# Fitting a nanobody to an alanine-rich helical surface of PhnB

A surface rich in alanine gives a binder little to grip. Its methyl groups offer only shallow relief, and any charged side chain or backbone group buried beside them must be compensated for the water it loses. The site considered here, on the bacterial putative glyoxalase superfamily protein PhnB, poses this problem across neighbouring helices, where alanines lie among glutamate, lysine and histidine side chains.

Target sequence: MTRTVFALARYEDPAKAIEFLAAAFGFTAHEVSKDDSGAVVHAELLVGDDMIMIGKGQPGGPGIYVAVDDPDAHHDHAKAAGATITMELVDQSYGSREYGCADIEGNTWFFGTYRP

Starting nanobody sequence: QVQLQESGGGLVQPGGSLRLSCAASGSTISINTVGWYRQAPGKQREPVAISFSDGRTGYAEPVKGRFTISRDNAQNKVYLQMNSLKPEDTAVYYCWLYDLQTLRGSWGQGTQVTVSS

Predicted structure:
């Protein structure tokens, strides 16, 4: 299946953000682009069979939902790596166990069992 | 090529201590992120302790106050001091290095820790 939609998360320091996302969420860098000073300005991270894009810029924008098999373990891993829990683990009425968090630059993430 | 070799695992009684060591080559730990992960049978590999390149550390909740990650930059080694061990800590423990120049993670082969009476 060809991918058509890619989430874009912006960070003031993409290299440090990629370090965090690898440790906290297990995202694996696929491609990285740097400017003349060697600073990361763009990256592509593998998330299972999907991909997200990383750009340099001000954090914010819509939260990103990622389906995971074990949100309880994922929650504990993310918290250990320094994520701030913004929505405690909960069983949602639409059949998902999930939680939400903010990363080291305040971008919002949700992880849950529901797969559309 | 980055290589990581763990040592110091073994069998220990509940309440005991172990110190794991990870020797790194092909990458310099002082400028990179390093960590310890563990995997119990039938479970996914999970982070235990992470030491980020800027000096921040993070610990999984079940090990907070009992485990301490540290570095020896001169010997290019990472340690995990494990105190007050519990049967739930039984797992294969893996050293992890995330190289900030290449943006690639590397894993060691693992060392078994068994906590049993």
């Amino acid at each position: 299946m060809t991918r058509t939609v890619f989430a874009l998360a912006r960070y003031e320091d993409p290299a440090k953000a990629i370090e965090f996302l690898a440790a906290a969420f297990g995202f694996t860098a696929h491609e990285v682009s740097k400017d003349d000073s060697g600073a990361v300005v763009h990256a592509e991270l593998l998330v299972g069979d999907d991909m997200i894009m990383i750009g340099k810029g001000q954090p914010g924008g819509p939260g990103i939902y990622v389906a995971v098999d074990d949100p309880d373990a994922h929650h504990d891993h993310a918290k250990a790596a320094g994520a701030t829990i913004t929505m405690e683990l909960v069983d949602q009425s639409y059949g998902s166990r999930e939680y939400g968090c903010a990363d080291i630059e305040g971008n919002t993430w949700f992880f849950g069992t529901y797969r559309p | 090529q980055v290589q990581l070799q763990e040592s110091g695992g073994g069998l220990v009684q509940p309440g005991g201590s172990l110190r794991l060591s990870c020797a790194a080559s092909g990458s310099t730990i002082s400028i990179n992120t390093v960590g310890w992960y563990r995997q119990a049978p039938g479970k996914q590999r999970e982070p235990v302790a992470i030491s980020f390149s800027d000096g921040r550390t993070g610990y999984a909740e079940p090990v907070k106050g009992r485990f301490t990650i540290s570095r020896d930059n001169a010997q290019n080694k990472v340690y995990l001091q494990m105190n007050s061990l519990k049967p739930e800590d039984t797992a294969v423990y893996y050293c992890w290095l995330y190289d900030l120049q290449t943006l690639r993670g590397s894993w060691g082969q693992g060392t078994q820790v068994t906590v049993s009476s």

All structures and effects described here are computed, from a model's assessment of the predicted interface, and none is measured. Residues are numbered sequentially along each chain, without an antibody numbering scheme. Each round is compared with its parent, the best design up to that point.

In the starting model, the nanobody's Thr33 in CDR1 and Ser53 in CDR2 hydrogen bond to target Glu19, while its Phe52, Tyr98 and Leu100 pack around the same glutamate. Binder Ile50, Phe52 and Trp96 cover target Ala23, and the framework residues Glu46 and Pro47 rest against target His77.

## CDR2 and the surroundings of target Glu19

Round 1 combines Asp54Trp in CDR2 with Leu100Tyr in CDR3, and the variant ranks about level with the parent. Asp54 gives up a salt bridge to target Lys16, and the tryptophan instead lies against target Lys16, Glu19 and Ile104. Tyr100 keeps the leucine's contact with Glu19 and adds a hydrogen bond to its backbone. Elsewhere, binder Arg56 bonds to the backbone of target Gly82, while binder Glu46 leaves target His77. Gains and losses may cancel, and neither change is kept.

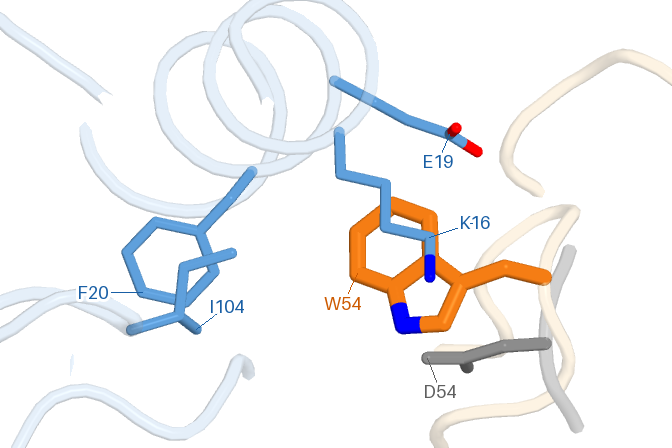
Asp54Trp beside target Lys16, Glu19, Phe20 and Ile104, with the old side chain in gray, the new one in orange and target residues in blue. The close-ups each come from a single predicted structure, whose polar contacts are dashed; some don't hold up in repeat predictions, and the text doesn't count them.

In round 2, Thr33Arg and Phe52Ile together are predicted to destabilize the complex severely. In the parent, Thr33 hydrogen bonds to target Glu19 and Phe52 spans target Glu19, Ala23 and Ala81, but the variant cannot be placed reliably. Arginine may be too long for this space despite its complementary charge, or isoleucine may cover too little of it. The pair is dropped.

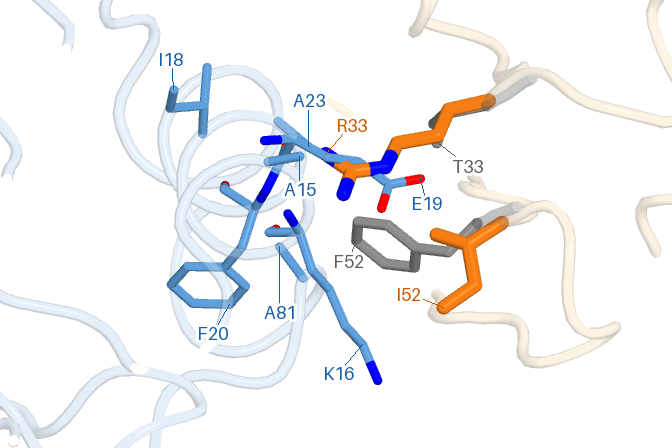
Thr33Arg and Phe52Ile, laid onto the parent's pose, near target Lys16, Glu19, Ala23 and Ala81.

Round 3 makes the single change Phe52Tyr, which is expected to give a much stronger binder. The ring retains its contacts with target Glu19, Ala23 and Ala81, now also meets Phe20, and forms a hydrogen bond to the Ala81 backbone. An alanine can offer a polar partner only through its main chain, so the added hydroxyl plausibly anchors a ring that already fits. Binder Gln101 also gains a backbone hydrogen bond to target Lys34, and binder Arg56 no longer sits close to the like charge of target Lys16. This variant becomes the parent.

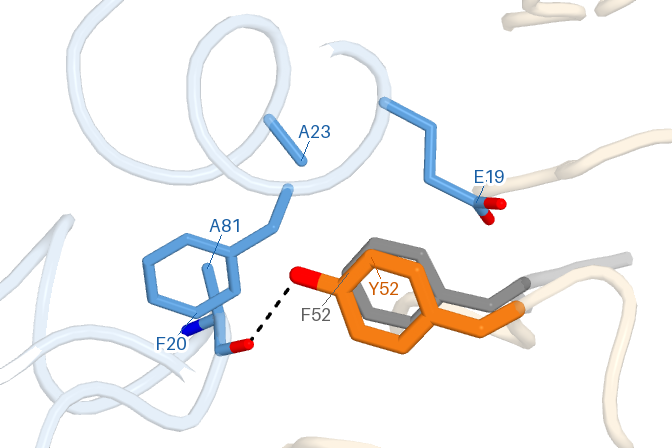
Phe52Tyr among target Glu19, Phe20, Ala23 and Ala81.

With Asp54Gln and Arg56Tyr in CDR2 and Tyr98His in CDR3, round 4 ranks far lower and is set aside. Asp54 and Arg56 now only graze target Lys16 and Ile104, respectively, whereas Tyr98 lies across target Ile18, Glu19 and Ala22. A smaller, more polar histidine may cover that patch poorly, although no dependable structure emerges and the changes cannot be separated.

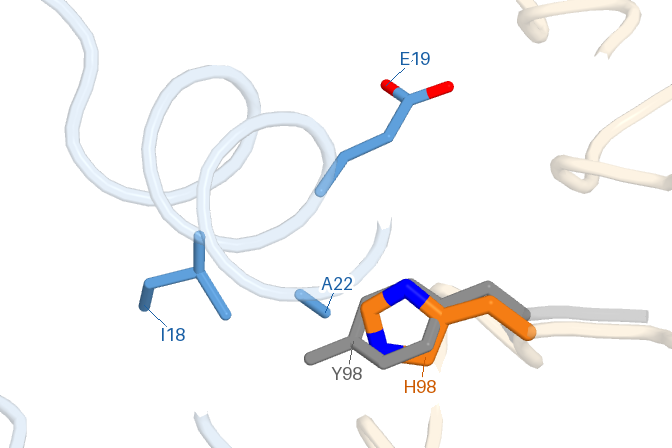
Tyr98His next to target Ile18, Glu19 and Ala22.

Round 5 pairs Asp54Asn with Arg104Lys in CDR3 and is expected to hurt badly, so the parent stands. The model loses any well-defined binding mode, yet Asp54 only brushes target Lys16 and binder Arg104 has no persistent target contact. The contacts do not explain this result.

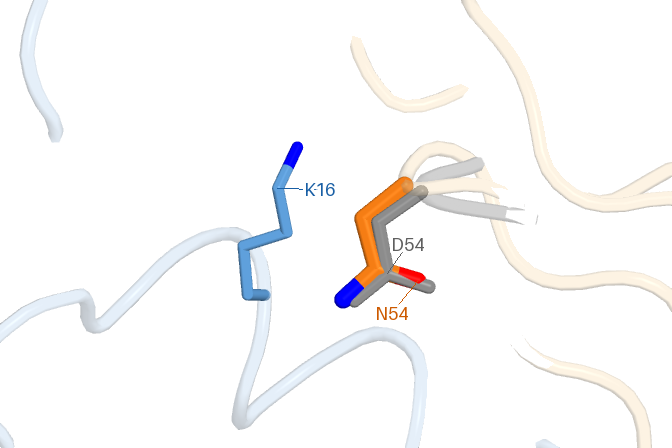
Asp54Asn beside target Lys16.

In round 6, the reversion Tyr52Phe comes with Ser53Gln and Leu100Ile, and the set is predicted to destabilize the complex greatly. Phenylalanine lacks the hydroxyl that bonds to target Ala81, a loss that round 3 suggests is costly. Glutamine may also overreach the serine's hydrogen bonds to target Glu19, and isoleucine may pack differently from leucine on that residue. The variant's placement is uncertain, and it is discarded.

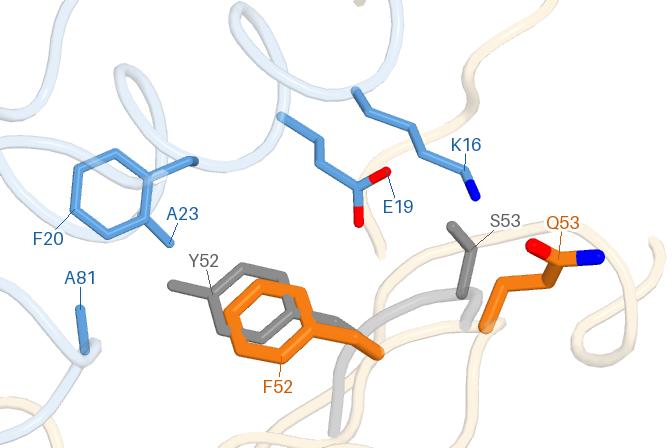
Tyr52Phe and Ser53Gln, superimposed on the parent's pose, with target Lys16, Glu19, Phe20, Ala23 and Ala81.

Round 7 introduces Ser53His, Trp96Leu and Arg104Lys, giving what is expected to be a far weaker binder. In the parent, Ser53 holds target Glu19 through both backbone and side chain, and Trp96 in CDR3 covers target Ala22 and Ala23. Histidine could crowd the glutamate, and leucine could leave the alanines exposed, but without a credible pose both remain inferences. None of the changes is retained.

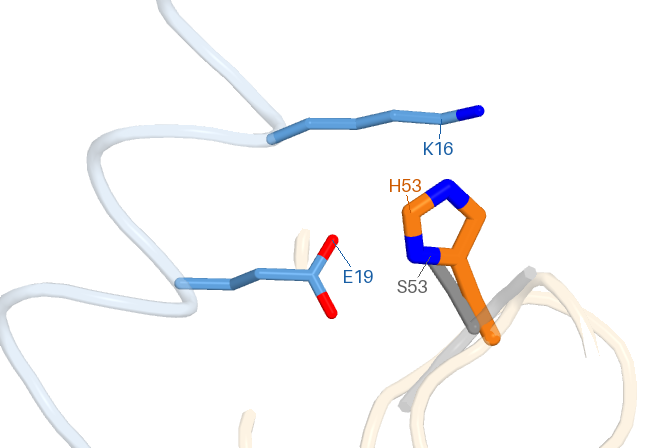
Ser53His, placed on the parent's pose, near target Lys16 and Glu19.

Tyr52Leu, Tyr59Ala and Tyr98Arg make up round 8, which ranks far below the parent and is abandoned. No settled arrangement is predicted. The changes remove the ring that links target Phe20 and Ala23 to Ala81, and put a charge where a ring covered target Ile18 and Ala22. Binder Tyr59 bonds to target Ala80 from backbone to backbone, which alanine could in principle still do, so the other changes seem likelier causes.

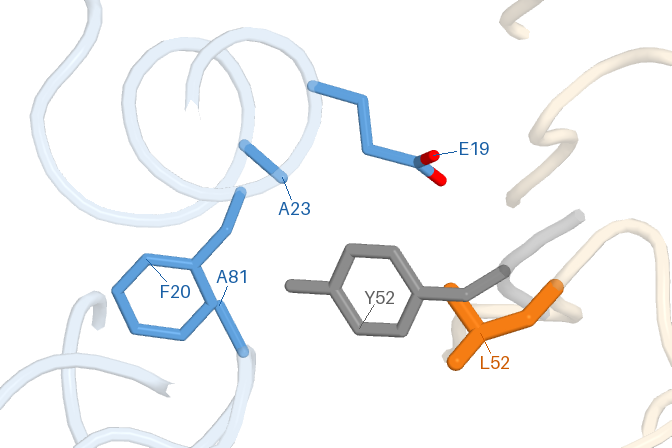
Tyr52Leu, overlaid on the parent's pose, with target Glu19, Phe20, Ala23 and Ala81.

## CDR3 between the target's helix and strand

Round 9 brings Thr33Val, Asp54Gly and Leu103Ile, a combination expected to hurt substantially. Valine cannot make the threonine's hydrogen bond to target Glu19, glycine may loosen CDR2, and isoleucine moves the branch point of a CDR3 side chain that touches target Ile18 and Val32. The prediction gives no trustworthy geometry to distinguish these possibilities, and the parent is unchanged.

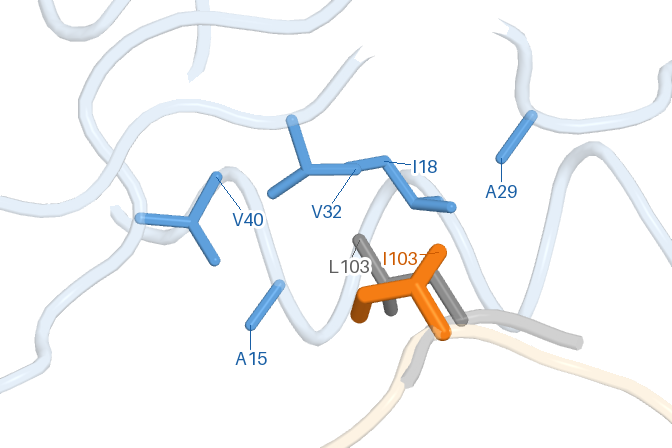
Leu103Ile among target Ala15, Ile18, Ala29, Val32 and Val40.

In round 10, the CDR3 changes Tyr98Phe and Gln101Arg are predicted to stabilize the complex, and both are carried forward. Phe98 covers target Ile18, Glu19 and Ala22 as tyrosine did, and Arg101 preserves the backbone hydrogen bond to target Lys34. Binder Leu103 gains contact with target Ala15, while binder Ser53 loses its backbone bond to Glu19. A ring without a hydroxyl may better suit this largely nonpolar patch, but the contacts at both changed positions stay the same, and neither change can be credited alone.

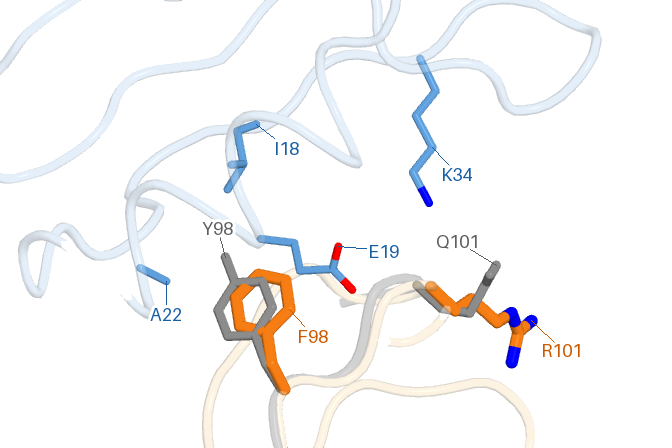
Tyr98Phe and Gln101Arg with target Ile18, Glu19, Ala22 and Lys34.

## CDR2 and the framework along target His77 to Ala81

Round 11 tests Gly58Val in CDR2 by itself, and the change is expected to help. Glycine only skims target Ala80, whereas valine packs against target Ala81, probably filling space over the alanine's methyl group. The neighbouring contacts also rearrange. Framework Tyr37 now meets target His77, and the backbone of binder Arg45 hydrogen bonds to it, while binder Glu46 leaves that histidine and binder Tyr59 loses its backbone bond to Ala80. Val58 joins the parent.

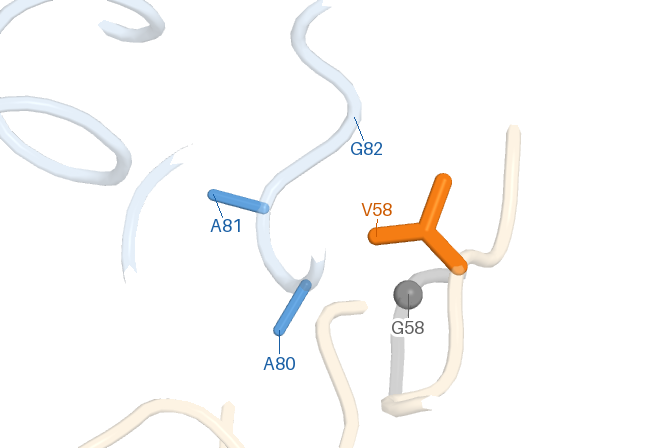
Gly58Val beside target Ala80, Ala81 and Gly82.

Thr33Ser and Tyr59Asn, in round 12, leave the ranking essentially unchanged and are not adopted. Serine reproduces the threonine's hydrogen bond and packing with target Glu19, and Asn59 is as marginal to target Ala80 as tyrosine was. Binder Trp96 loses contact with target Ala22. Neither the threonine's methyl group nor the ring at position 59 appears essential in this parent.

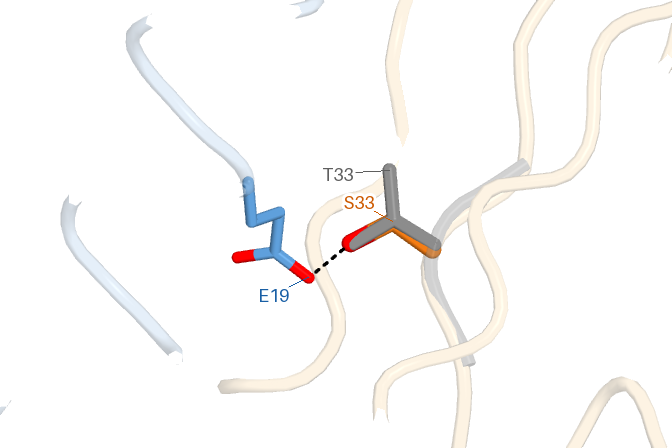
Thr33Ser next to target Glu19.

Round 13 combines Tyr52Trp, Val58Glu and Leu100Ile and ranks far lower, leaving the parent in place. The nanobody shifts on the target. Trp52 touches target Phe20, Ala23 and Ala81, but lacks the tyrosine's hydrogen bond and its contact with Glu19. Glu58 hydrogen bonds to target His77 and lies along Ala80 and Ala81, while Ile100 loses the leucine's hold on target Ala15, Lys16 and Glu19. New contacts form with target Val40, Asp69 and Asp76, but the framework contacts gained in round 11 disappear. These peripheral gains apparently cannot repay a poorer fit around Glu19.

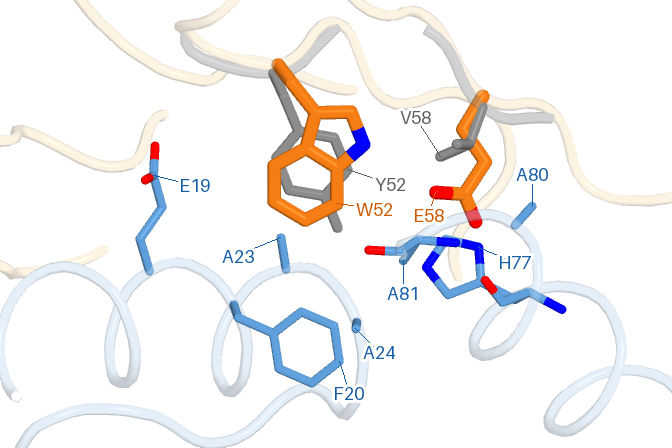
Tyr52Trp and Val58Glu, with the parent laid onto the new pose, near target Glu19, Phe20, Ala23, His77, Ala80 and Ala81.

In round 14, Ile50Asn and Tyr59Glu in CDR2 accompany the reversion Phe98Tyr, and a much weaker binder is expected. The variant finds no convincing pose and is rejected. Tyrosine at 98 covers target Ile18, Glu19 and Ala22 in earlier parents, so it is unlikely to explain the whole loss. Replacing the nonpolar contact between Ile50 and target Ala81 with an amide, or adding a charge near Ala80, may cost more.

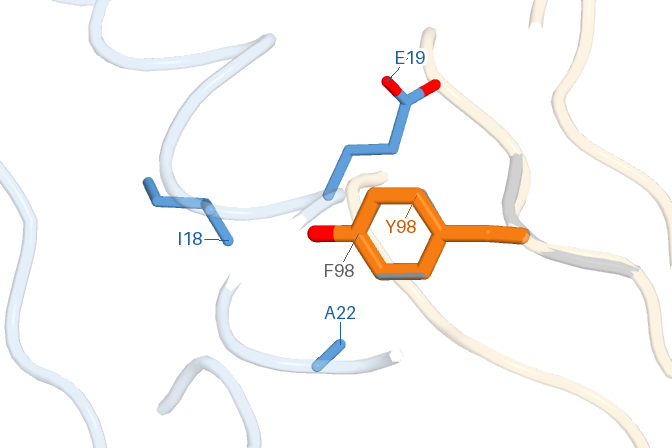
Phe98Tyr, superimposed on the parent's pose, against target Ile18, Glu19 and Ala22.

## Where the CDRs meet over target Glu19 and Phe20

Round 15 changes only Tyr52Arg, which is predicted to be strongly destabilizing and is not kept. Tyrosine packs against target Glu19, Phe20 and Ala23 and bonds to the Ala81 backbone, whereas the arginine variant has no reliable placement. Here the loss belongs to position 52 alone. Although arginine can donate hydrogen bonds and a glutamate is nearby, a flexible, charged chain seems a poor substitute for a rigid ring in this mostly nonpolar space.

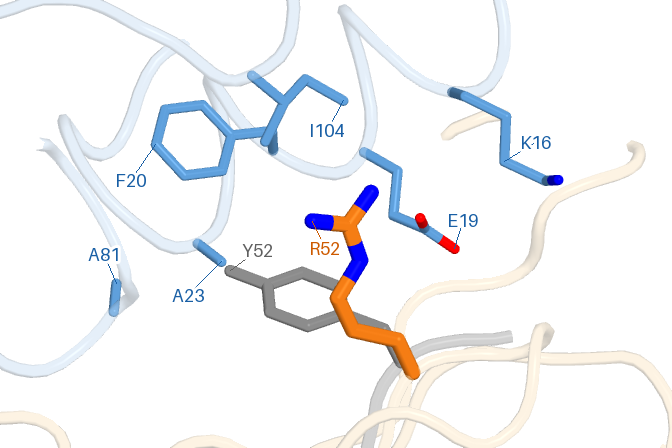
Tyr52Arg, laid onto the parent's pose, among target Lys16, Glu19, Phe20, Ala23, Ala81 and Ile104.

Round 16 alters CDR1 with Ile29Val, Ile31Gly and Thr33Ala; the variant ranks higher and becomes the parent. Binder positions 29 and 31 make no lasting target contact before or after. Ala33 still packs against target Glu19 without the threonine's hydrogen bond, and binder Ser53 regains its backbone bond to that glutamate. Smaller side chains may let the loops settle more closely, though no single change is isolated. The hydroxyl at 33 is evidently dispensable here, which makes its loss a doubtful explanation for round 9.

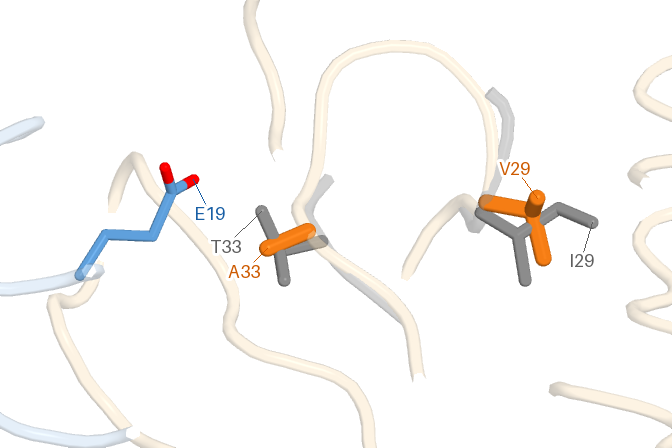
Thr33Ala and Ile29Val with target Glu19.

Tyr52Asn, Phe98Glu and Arg101Tyr, in round 17, are expected to hurt severely and are discarded. The model cannot position this variant with confidence. Asparagine is probably too short to reproduce the tyrosine's reach from target Glu19 to the Ala81 backbone, and Glu98 would replace ring packing with a negative charge beside Glu19. Arg101 bonds to target Lys34 through its backbone, so the effect of replacing its side chain is less clear.

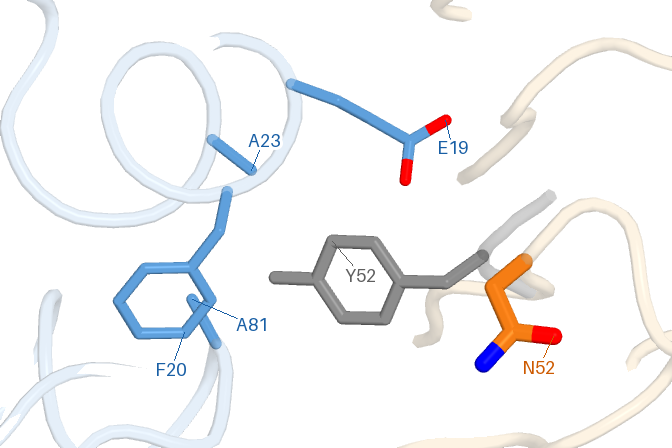
Tyr52Asn, overlaid on the parent's pose, near target Glu19, Phe20, Ala23 and Ala81.

## The interface as a whole

The best design is that of round 16, which carries Ile29Val, Ile31Gly, Thr33Ala, Phe52Tyr, Gly58Val, Tyr98Phe and Gln101Arg. It ranks far higher than the starting nanobody, and its interface is predicted with confidence.

Final nanobody sequence: QVQLQESGGGLVQPGGSLRLSCAASGSTVSGNAVGWYRQAPGKQREPVAISYSDGRTVYAEPVKGRFTISRDNAQNKVYLQMNSLKPEDTAVYYCWLFDLRTLRGSWGQGTQVTVSS

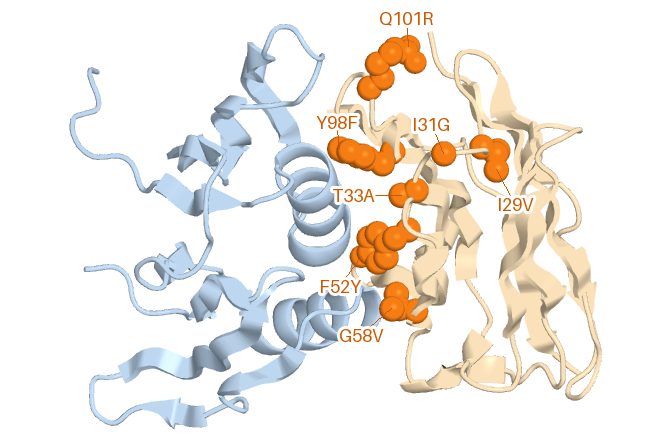
The final complex, with the target in pale blue, the binder in pale orange and the side chains that differ from the start as orange spheres.

The predictions favor a binder that covers the target's alanines with nonpolar surface and adds well-placed hydrogen bonds to the target's backbone and Glu19. The clearest preference is for tyrosine at binder position 52, whose ring meets target Glu19, Phe20 and Ala23 while its hydroxyl reaches the Ala81 backbone. Valine at 58, also supported by a single change, joins Ile50 over target Ala81, with framework Tyr37, Arg45 and Pro47 engaging target His77.

The other preferences rest on combined changes and are less certain. Around target Glu19, the favored designs have a small residue at 33, serine at 53 and leucine at 100. In CDR3 they place Trp96 and Phe98 over the target's helix, Leu103 against target Ala15, Val32 and Val40, and the backbone of residue 101 beside target Lys34. The predictions argue against replacing Tyr52 and, more tentatively, against bulky residues at 33 or 53, a smaller side chain at 96, and strongly polar or charged groups at 50, 58 or 98.